Mutations in a minibinder against a Planctomycetota NIPSNAP family protein

The binder covered a surface of the target, a NIPSNAP family protein from Planctomycetota, where an exposed β-strand edge lay beside helices bearing aromatic, aliphatic and lysine side chains. The 91-residue minibinder paired its own strand with that edge and set its fourth and fifth helices against the neighboring surface. All structures were modelled, and every statement about binding came from prediction rather than measurement.

Target sequence: MGAIGLGLLMAAGAARAGAAAPKQVLELRLYTVEAGEKRQRLDEFLGKVAIPAWNRIGIRPVGVWEAADGKRADLYVLLPHASMEAFATSRQRLLADAEFQKAGEPFLTLPKSDPLYRRIESTLMLAFDDCPKVEDAVKDDTRLFQLRIYESHSLLKGQRKVEMFNTGGEIALFRQCGMQPVFFGEALAGTKIPNLTYMVVFKDEAAQKANWKKFVTSPEWKAISGKPIYKDTVSHITNIVLKPTACSQL

Starting binder: DRDRDDRDYDRDDRDLDERMSRGRGEVSYTPRQLLRFLKRQARRLGATDRNGDMNLLALVESGEFNYAEHAADLLHFSPEYAEEFRRQMRR

Structure prediction before any mutation:
């Protein structure tokens, strides 16, 4: 008993690789909601009830954003899960949380005639190798987020664009140019599939312009974007400029 | 409704131009729509060469809202513009 226990503990650690962090499963939600009091109520639920409960079950950091132009009340919410299993069990674990039940009761029991939100639409994604976890590097109050969706016309072409971001070096070049990643994800389920969706953050609007200019004029972008294997990989682009709400952890 | 190349300006193009130019709301487009948008903006801002063709570098240098991000996409979608843009940068 004694000698075996010591030797086994010391030997067990030596065989494991210190590999890169496991890739998160990213859940991006769009909450449609009316402006005014209904939006304020949703903000209160998210900040005081939902985000604390998500954090207790291991979902963190949670991002919450609205369109930077101020013309829509809808909210984008990012939920990073440690794994597919964590995602799949999260609703049951949330509903079993006694504090969520108690604090959530006034919101979760609203009638269909006065709902907390009109609708949630979701995309479930696997994070990229070169950004395997959500990053929270820019803390400036002026920070500006940019969400981009690249649709592809086939599974293979979508995979080529994913490769372009990773082994192709596009994410590394984003970092060199100051376009700080928040997340990159390949959609597993949702709308507009196949697609990849990513978010970057800038210190402010001036940085957004300057960093993109540095990117587009770089010799590295010429080299990456000119490779034939990456040709004809995007069929639609969606672009959204976002600002974080008060309860956002990003 | 399809295969409109670069000569026609219509209501769908006007709507896209307004959404793209107004600011930071959600916009969605194809590579072809992006090319047409950038050509129209270059003409509007005088970012053209002596033949009236788009000068993409001049458009990026105009300093207006974020043509650089759109130029980065265009250079990926259209290798012929990529070569011309890089030639212009060497001047």
């Amino acid at each position: 008993m004694g000698a075996i226990g010591l030797g086994l503990l010391m030997a067990a650690g030596a065989a494991r690789a210190g590999a890169a962090a496991p890739k998160q499963v990213l859940e991006l939600r769009l909450y449609t909601v009316e402006a005014g009091e209904k939006r304020q109520r949703l903000d209160e639920f998210l900040g005081k009830v939902a985000i604390p409960a998500w954090n207790r079950i291991g979902i963190r950091p949670v991002g919450v954003w609205e369109a930077a132009d101020g013309k829509r009340a809808d909210l984008y919410v990012l939920l990073p899960h440690a794994s597919m299993e964590a995602f799949a069990t999260s609703r049951q674990r949330l509903l079993a949380d006694a504090e969520f039940q108690k604090a959530g009761e006034p919101f979760l029991t609203l009638p269909k005639s006065d709902p907390l939100y009109r609708r949630i639409e979701s995309t479930l994604m696997l994070a990229f190798d070169d950004c395997p976890k959500v990053e929270d590097a820019v803390k400036d109050d002026t920070r500006l987020f940019q969400l981009r969706i690249y649709e592809s016309h086939s599974l293979l072409k979508g995979q080529r664009k994913v490769e372009m971001f990773n082994t192709g070096g596009e994410i590394a070049l984003f970092r060199q140019c100051g376009m700080q990643p928040v997340f990159f994800g390949e959609a597993l389920a949702g709308t507009k599939i196949p697609n990849l969706t990513y978010m970057v953050v800038f210190k402010d609007e001036a940085a957004q312009k300057a960093n993109w200019k540095k990117f587009v004029t770089s010799p590295e972008w010429k080299a990456i974007s000119g490779k034939p294997i990456y040709k004809d990989t995007v069929s639609h682009i969606t672009n959204i400029v976002l600002k974080p709400t008060a309860c956002s952890q990003l | 409704d399809r295969d409109r190349d670069d000569r026609d300006y219509d209501r769908d193009d006007r709507d896209l131009d307004e959404r793209m130019s107004r600011g930071r709301g959600e916009v969605s487009y194809t590579p072809r729509q992006l090319l047409r948008f950038l050509k129209r903006q270059a003409r509007r801002l005088g970012a053209t060469d002596r033949n009236g063709d788009m000068n993409l570098l001049a458009l990026v240098e105009s300093g207006e809202f974020n043509y650089a991000e759109h130029a980065a996409d265009l250079l990926h979608f259209s290798p012929e513009y990529a070569e011309e843009f890089r030639r212009q940068m060497r001047r």

Each candidate was made from the running best, initially the starting binder, and compared with it. Residues below belong to the binder unless marked as the target's.

(1) Ala68→Tyr + Ala71→Glu, both in helix 4, gave a large predicted loss. Tyr68 kept alanine's contacts with target Trp212 and Lys213 and reached target Val216, but Ala72 lost its packing on that valine. Glu71 made no stable contact where alanine had grazed it. Crowding by the ring or a charge near a nonpolar patch could have been responsible.

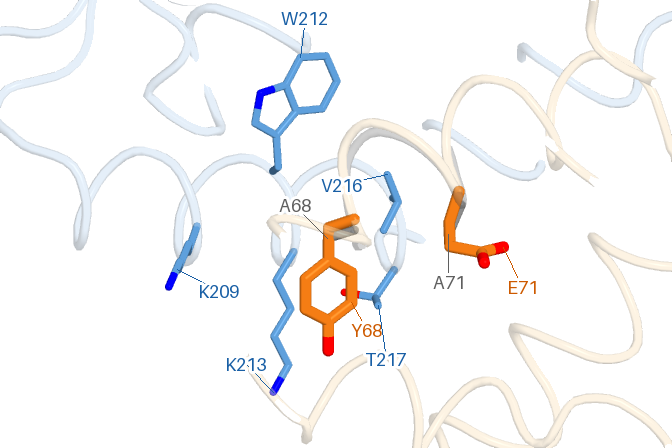
Ala68→Tyr + Ala71→Glu near target Trp212, Lys213 and Val216, with old side chains gray, new ones orange and target residues blue. Only one of the repeated predictions is pictured each time, with dashes for its possible hydrogen bonds; only those that persist from model to model count as bonds in the text.

(2) Val27→Ser + Tyr29→Ser, in the strand, was predicted to destabilize the complex. Both backbone hydrogen bonds, to target Asn239 and Ile237, survived, but the tyrosine's packing against that isoleucine disappeared. Serine offers little nonpolar surface and favors strands less than either original residue, which may explain the loss.

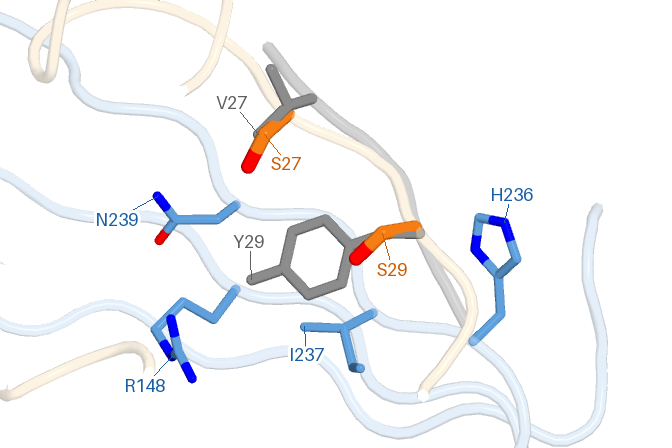
Val27→Ser + Tyr29→Ser beside target Ile237 and Asn239.

(3) Glu26→Leu + His70→Tyr produced a predicted gain and became the running best. In the loop before the strand, Glu26 had formed a salt bridge with target Arg72 and a hydrogen bond with target Tyr76. Leucine instead lay against that arginine and still met target Ile240, suggesting that nonpolar packing suited the site. Tyr70, in helix 4, lost histidine's marginal contact with target Asn239; its contribution could not be separated.

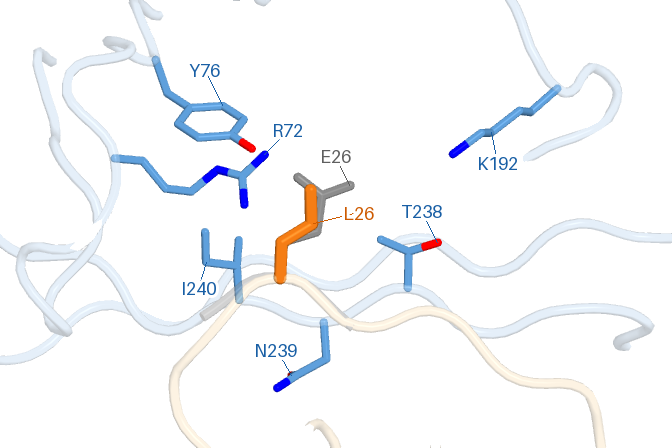
Glu26→Leu among target Arg72, Tyr76 and Ile240.

(4) Ser28→Trp + Ala72→Glu scored far below the running best. Trp28 traded the strand's hydrogen bond to target Thr238 for packing on target His236. Ala72 had nestled against target Trp212, Phe215 and Val216. Glutamate there reached target Arg148 and Tyr150 but also approached target Glu170, so burial and charge repulsion may have outweighed its new polar bonds.

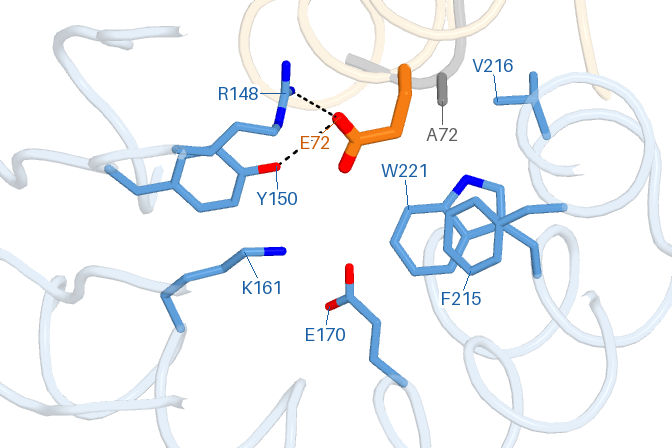
Ala72→Glu with target Arg148, Tyr150, Glu170 and Trp221.

(5) With Val27→Ser + Leu75→Ser, predicted affinity was lower. Ser27 preserved the backbone bond to target Asn239. In helix 4, Ser75 hydrogen-bonded to target Trp221, which leucine had only brushed. The new bond apparently failed to offset the removal of two nonpolar side chains.

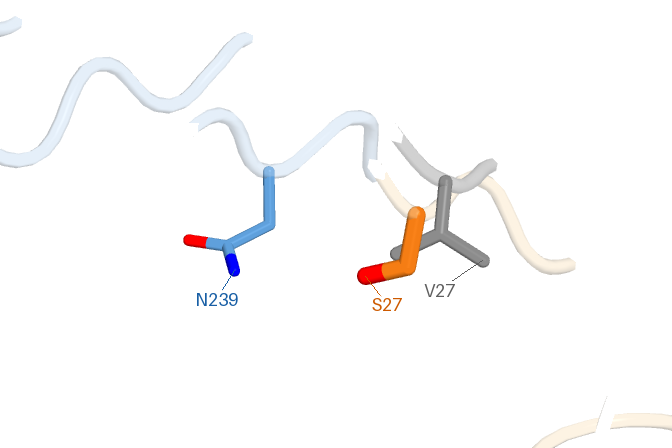
Val27→Ser opposite target Asn239.

(6) Glu69→Thr + Ala72→Leu, in helix 4, was computed to be unfavorable. Threonine still touched target Trp212 but lacked glutamate's salt bridge to target Arg148 and hydrogen bond to target Gln146. Leu72 remained in alanine's aromatic pocket, while His76 lost packing on target Met164 and Tyr230. Either the missing charge or the added bulk could have mattered.

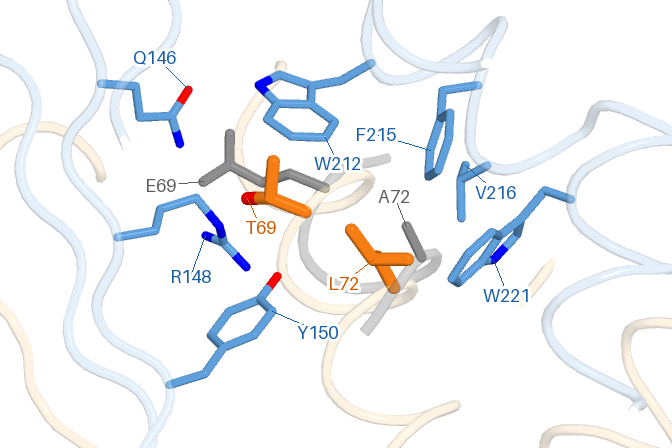
Glu69→Thr + Ala72→Leu near target Gln146, Arg148, Trp212 and Trp221.

(7) Leu26→Met + Met89→Leu left predicted affinity about unchanged and was not kept. Position 26 still rested on target Arg72 and Ile240, and position 89, in helix 5, on target Thr217. These similarly sized nonpolar residues seemed interchangeable here.

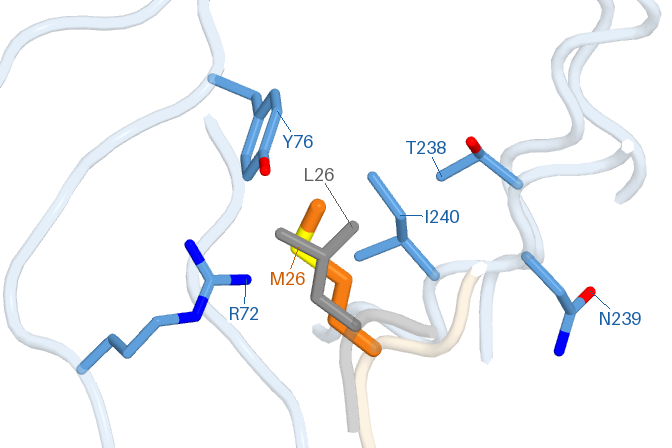
Leu26→Met beside target Arg72 and Ile240.

(8) Arg24→Gly + Val27→Tyr scored level with the running best, which stayed in place. Glycine removed the loop's salt bridge to target Glu205 and its backbone bond to target Val241. Tyr27 added packing and another hydrogen bond at target Asn239, so opposing effects may have cancelled.

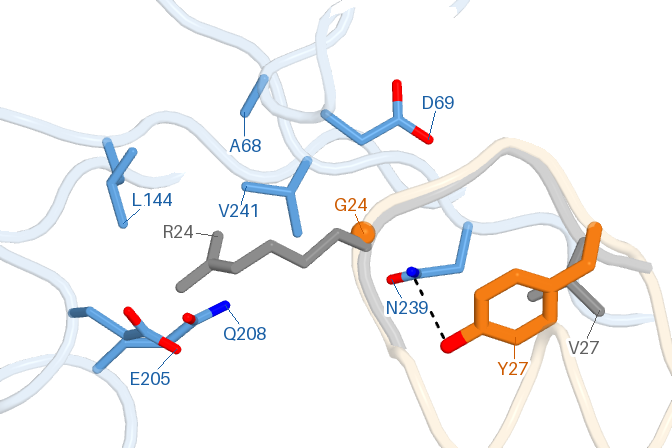
Arg24→Gly + Val27→Tyr with target Glu205, Asn239 and Val241.

(9) Val27→Ser + Glu61→Gln brought a predicted loss. Ser27 again maintained strand pairing, but neutral Gln61, in helix 3, gave up the salt bridge to target Lys213. The bridge between Glu69 and target Arg148 also vanished. The recurring losses cast suspicion on Ser27, although it had always been accompanied by another mutation.

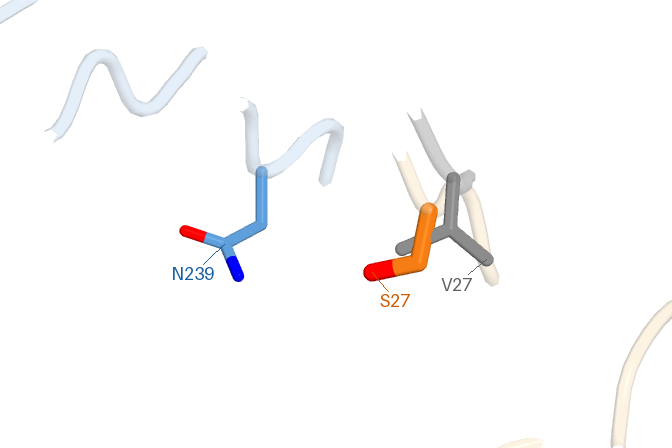
Val27→Ser next to target Asn239.

(10) Val27→Ser + Leu75→Asn was predicted to destabilize the complex greatly. Val27 had paired with target Asn239, and Leu75 had lain near target Val216 and Trp221. The candidate could not be placed reliably on the target, so no new contacts were available to explain the result.

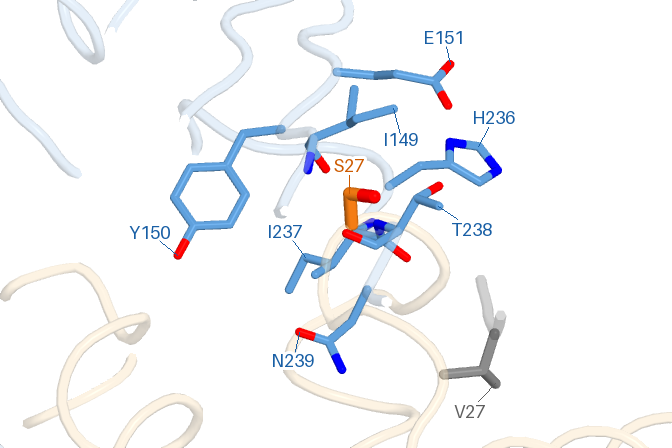
Val27→Ser near target Ile237, Thr238 and Asn239, with the candidate overlaid on the earlier design's pose.

(11) For Val27→Tyr + Tyr29→Asn, predicted affinity was much lower. Backbone pairing persisted and Tyr27 leaned on target Asn239, but Asn29 lost the ring's packing on target Ile237. Since Tyr27 had been tolerated in candidate 8, removal of Tyr29 was the likelier cause, consistent with candidate 2.

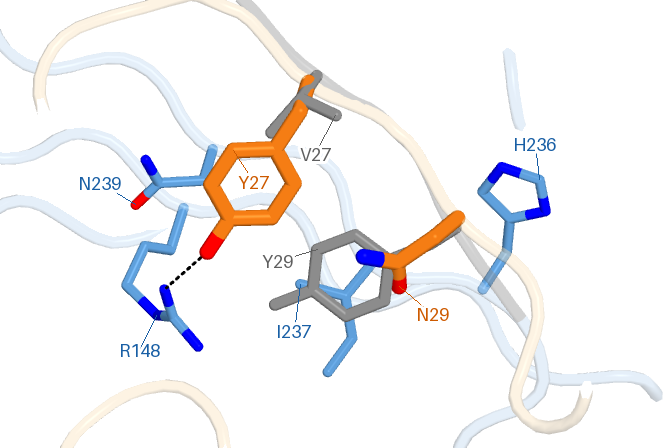
Val27→Tyr + Tyr29→Asn along target Ile237 and Asn239.

(12) Ala71→Ile + Leu75→Met was computed to be favorable, and both mutations were carried forward. These helix 4 positions had previously only skimmed the target. Ile71 now packed against target Val216, and Met75 against target Trp221 and Lys222. Nonpolar side chains with greater reach plausibly filled space along the helix.

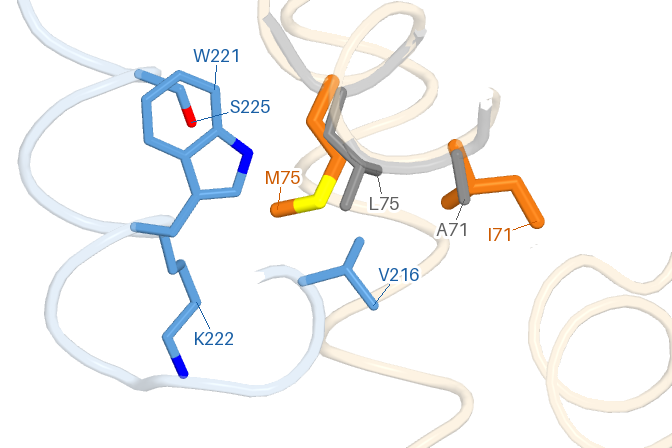
Ala71→Ile + Leu75→Met facing target Val216, Trp221 and Lys222.

(13) Arg22→Tyr + Arg86→Glu scored above the running best and replaced it. In helix 1, Tyr22 settled against target Asp69, whereas arginine had lacked a steady partner. In helix 5, Glu86 retained packing on target Lys222 and added a salt bridge to it. Matching that lysine with an opposite charge probably helped, though neither mutation was tested alone.

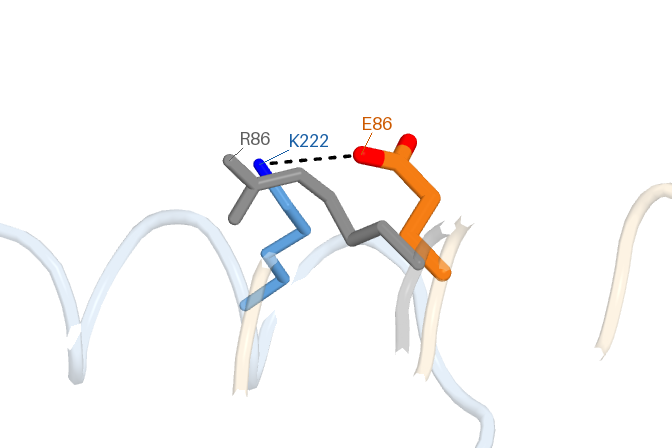
Arg86→Glu beside target Lys222.

(14) Glu61→Asp + Phe65→Gly was computed to be roughly neutral and was not retained. Asp61 formed a salt bridge with target Lys213, which Glu61 by then scarcely reached. Glycine removed the loop's packing on target Gln208 and Val241. The changes may have balanced, or both may have mattered little.

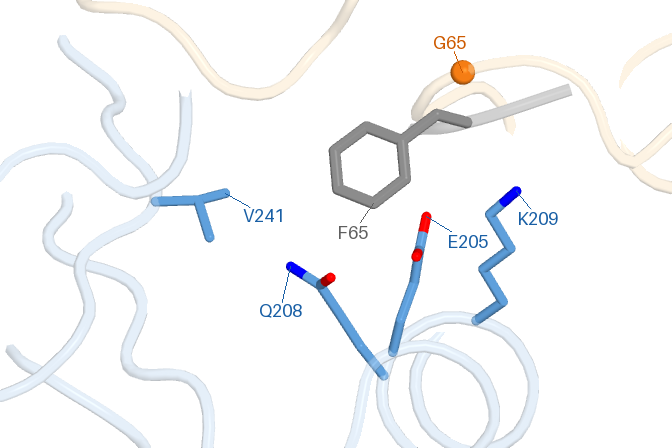
Phe65→Gly near target Gln208, Lys209 and Val241.

(15) Leu26→Glu + Glu86→Leu resulted in a predicted loss. Glu26 recovered its polar bonds to target Arg72 and Tyr76, while Leu86 touched target Lys222 without a salt bridge. Arg24 also lost its hold on target Val241. The outcome agreed with candidates 3 and 13 but did not show which position mattered more.

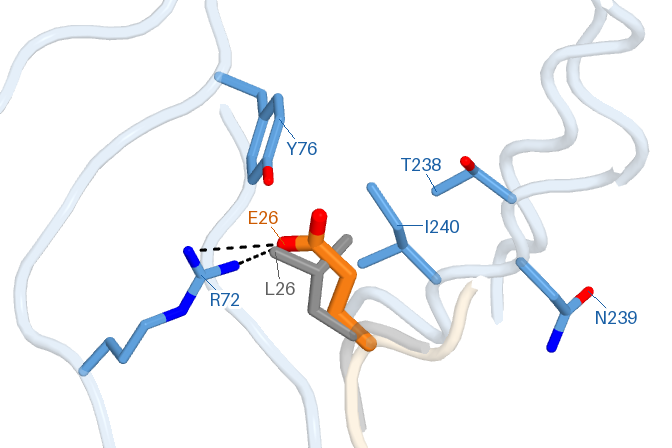
Leu26→Glu among target Arg72, Tyr76 and Ile240.

(16) Arg24→Val + Leu26→Met scored below the running best. Val24 gave up arginine's bonds to target Glu205 and Val241 and contacted target Asp69, which Tyr22 no longer touched. Met26 exchanged target Arg72 for target Thr238. Methionine here and the removal of Arg24 had each been tolerated in other pairings, so the loss may have reflected this particular rearrangement of the loop.

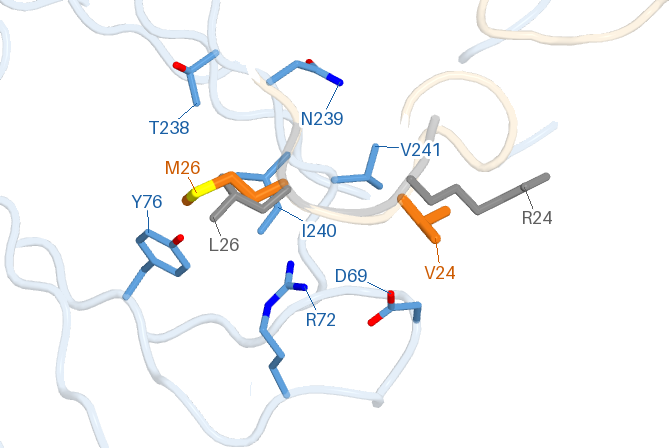
Arg24→Val + Leu26→Met with target Asp69, Arg72, Ile240 and Val241.

Candidate 13 was the best overall, with a large predicted gain over the start. It carried Arg22→Tyr + Glu26→Leu + His70→Tyr + Ala71→Ile + Leu75→Met + Arg86→Glu.

Final binder: DRDRDDRDYDRDDRDLDERMSYGRGLVSYTPRQLLRFLKRQARRLGATDRNGDMNLLALVESGEFNYAEYIADLMHFSPEYAEEFERQMRR

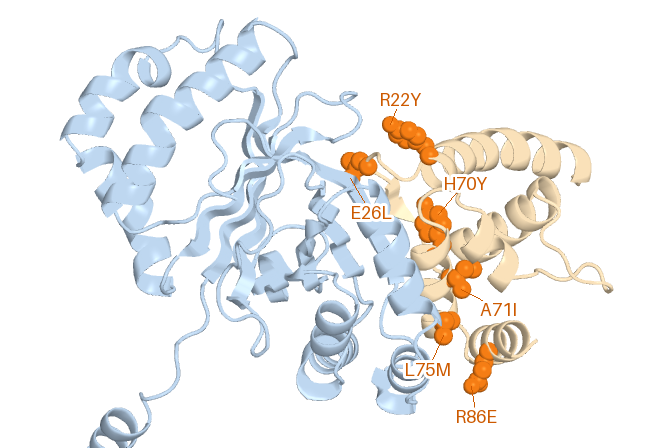
The final complex, with the target pale blue, the binder pale orange and side chains that differ from the start as orange spheres.

Because mutations came in pairs, preferences at single positions remained inferences. Along the target's strand edge, from Ile237 to Val241, the predictions favored backbone pairing supported by side-chain packing: leucine or possibly methionine at binder position 26, valine or tyrosine at 27, and tyrosine at 29. Serine at 27 and small polar residues at 29 appeared only in candidates with predicted losses, even when the backbone bonds survived.

Against the target's patch of Trp212, Phe215, Val216 and Trp221, the predictions favored alanine at the close-fitting binder positions 68 and 72, with longer nonpolar side chains at 71 and 75. Around that patch, they favored glutamates at 69 and 86 facing target Arg148 and Lys222. The changes to avoid were added bulk or charge at the two alanines, removal of those glutamates, and trading nonpolar packing for polar bonds at 26 or 75.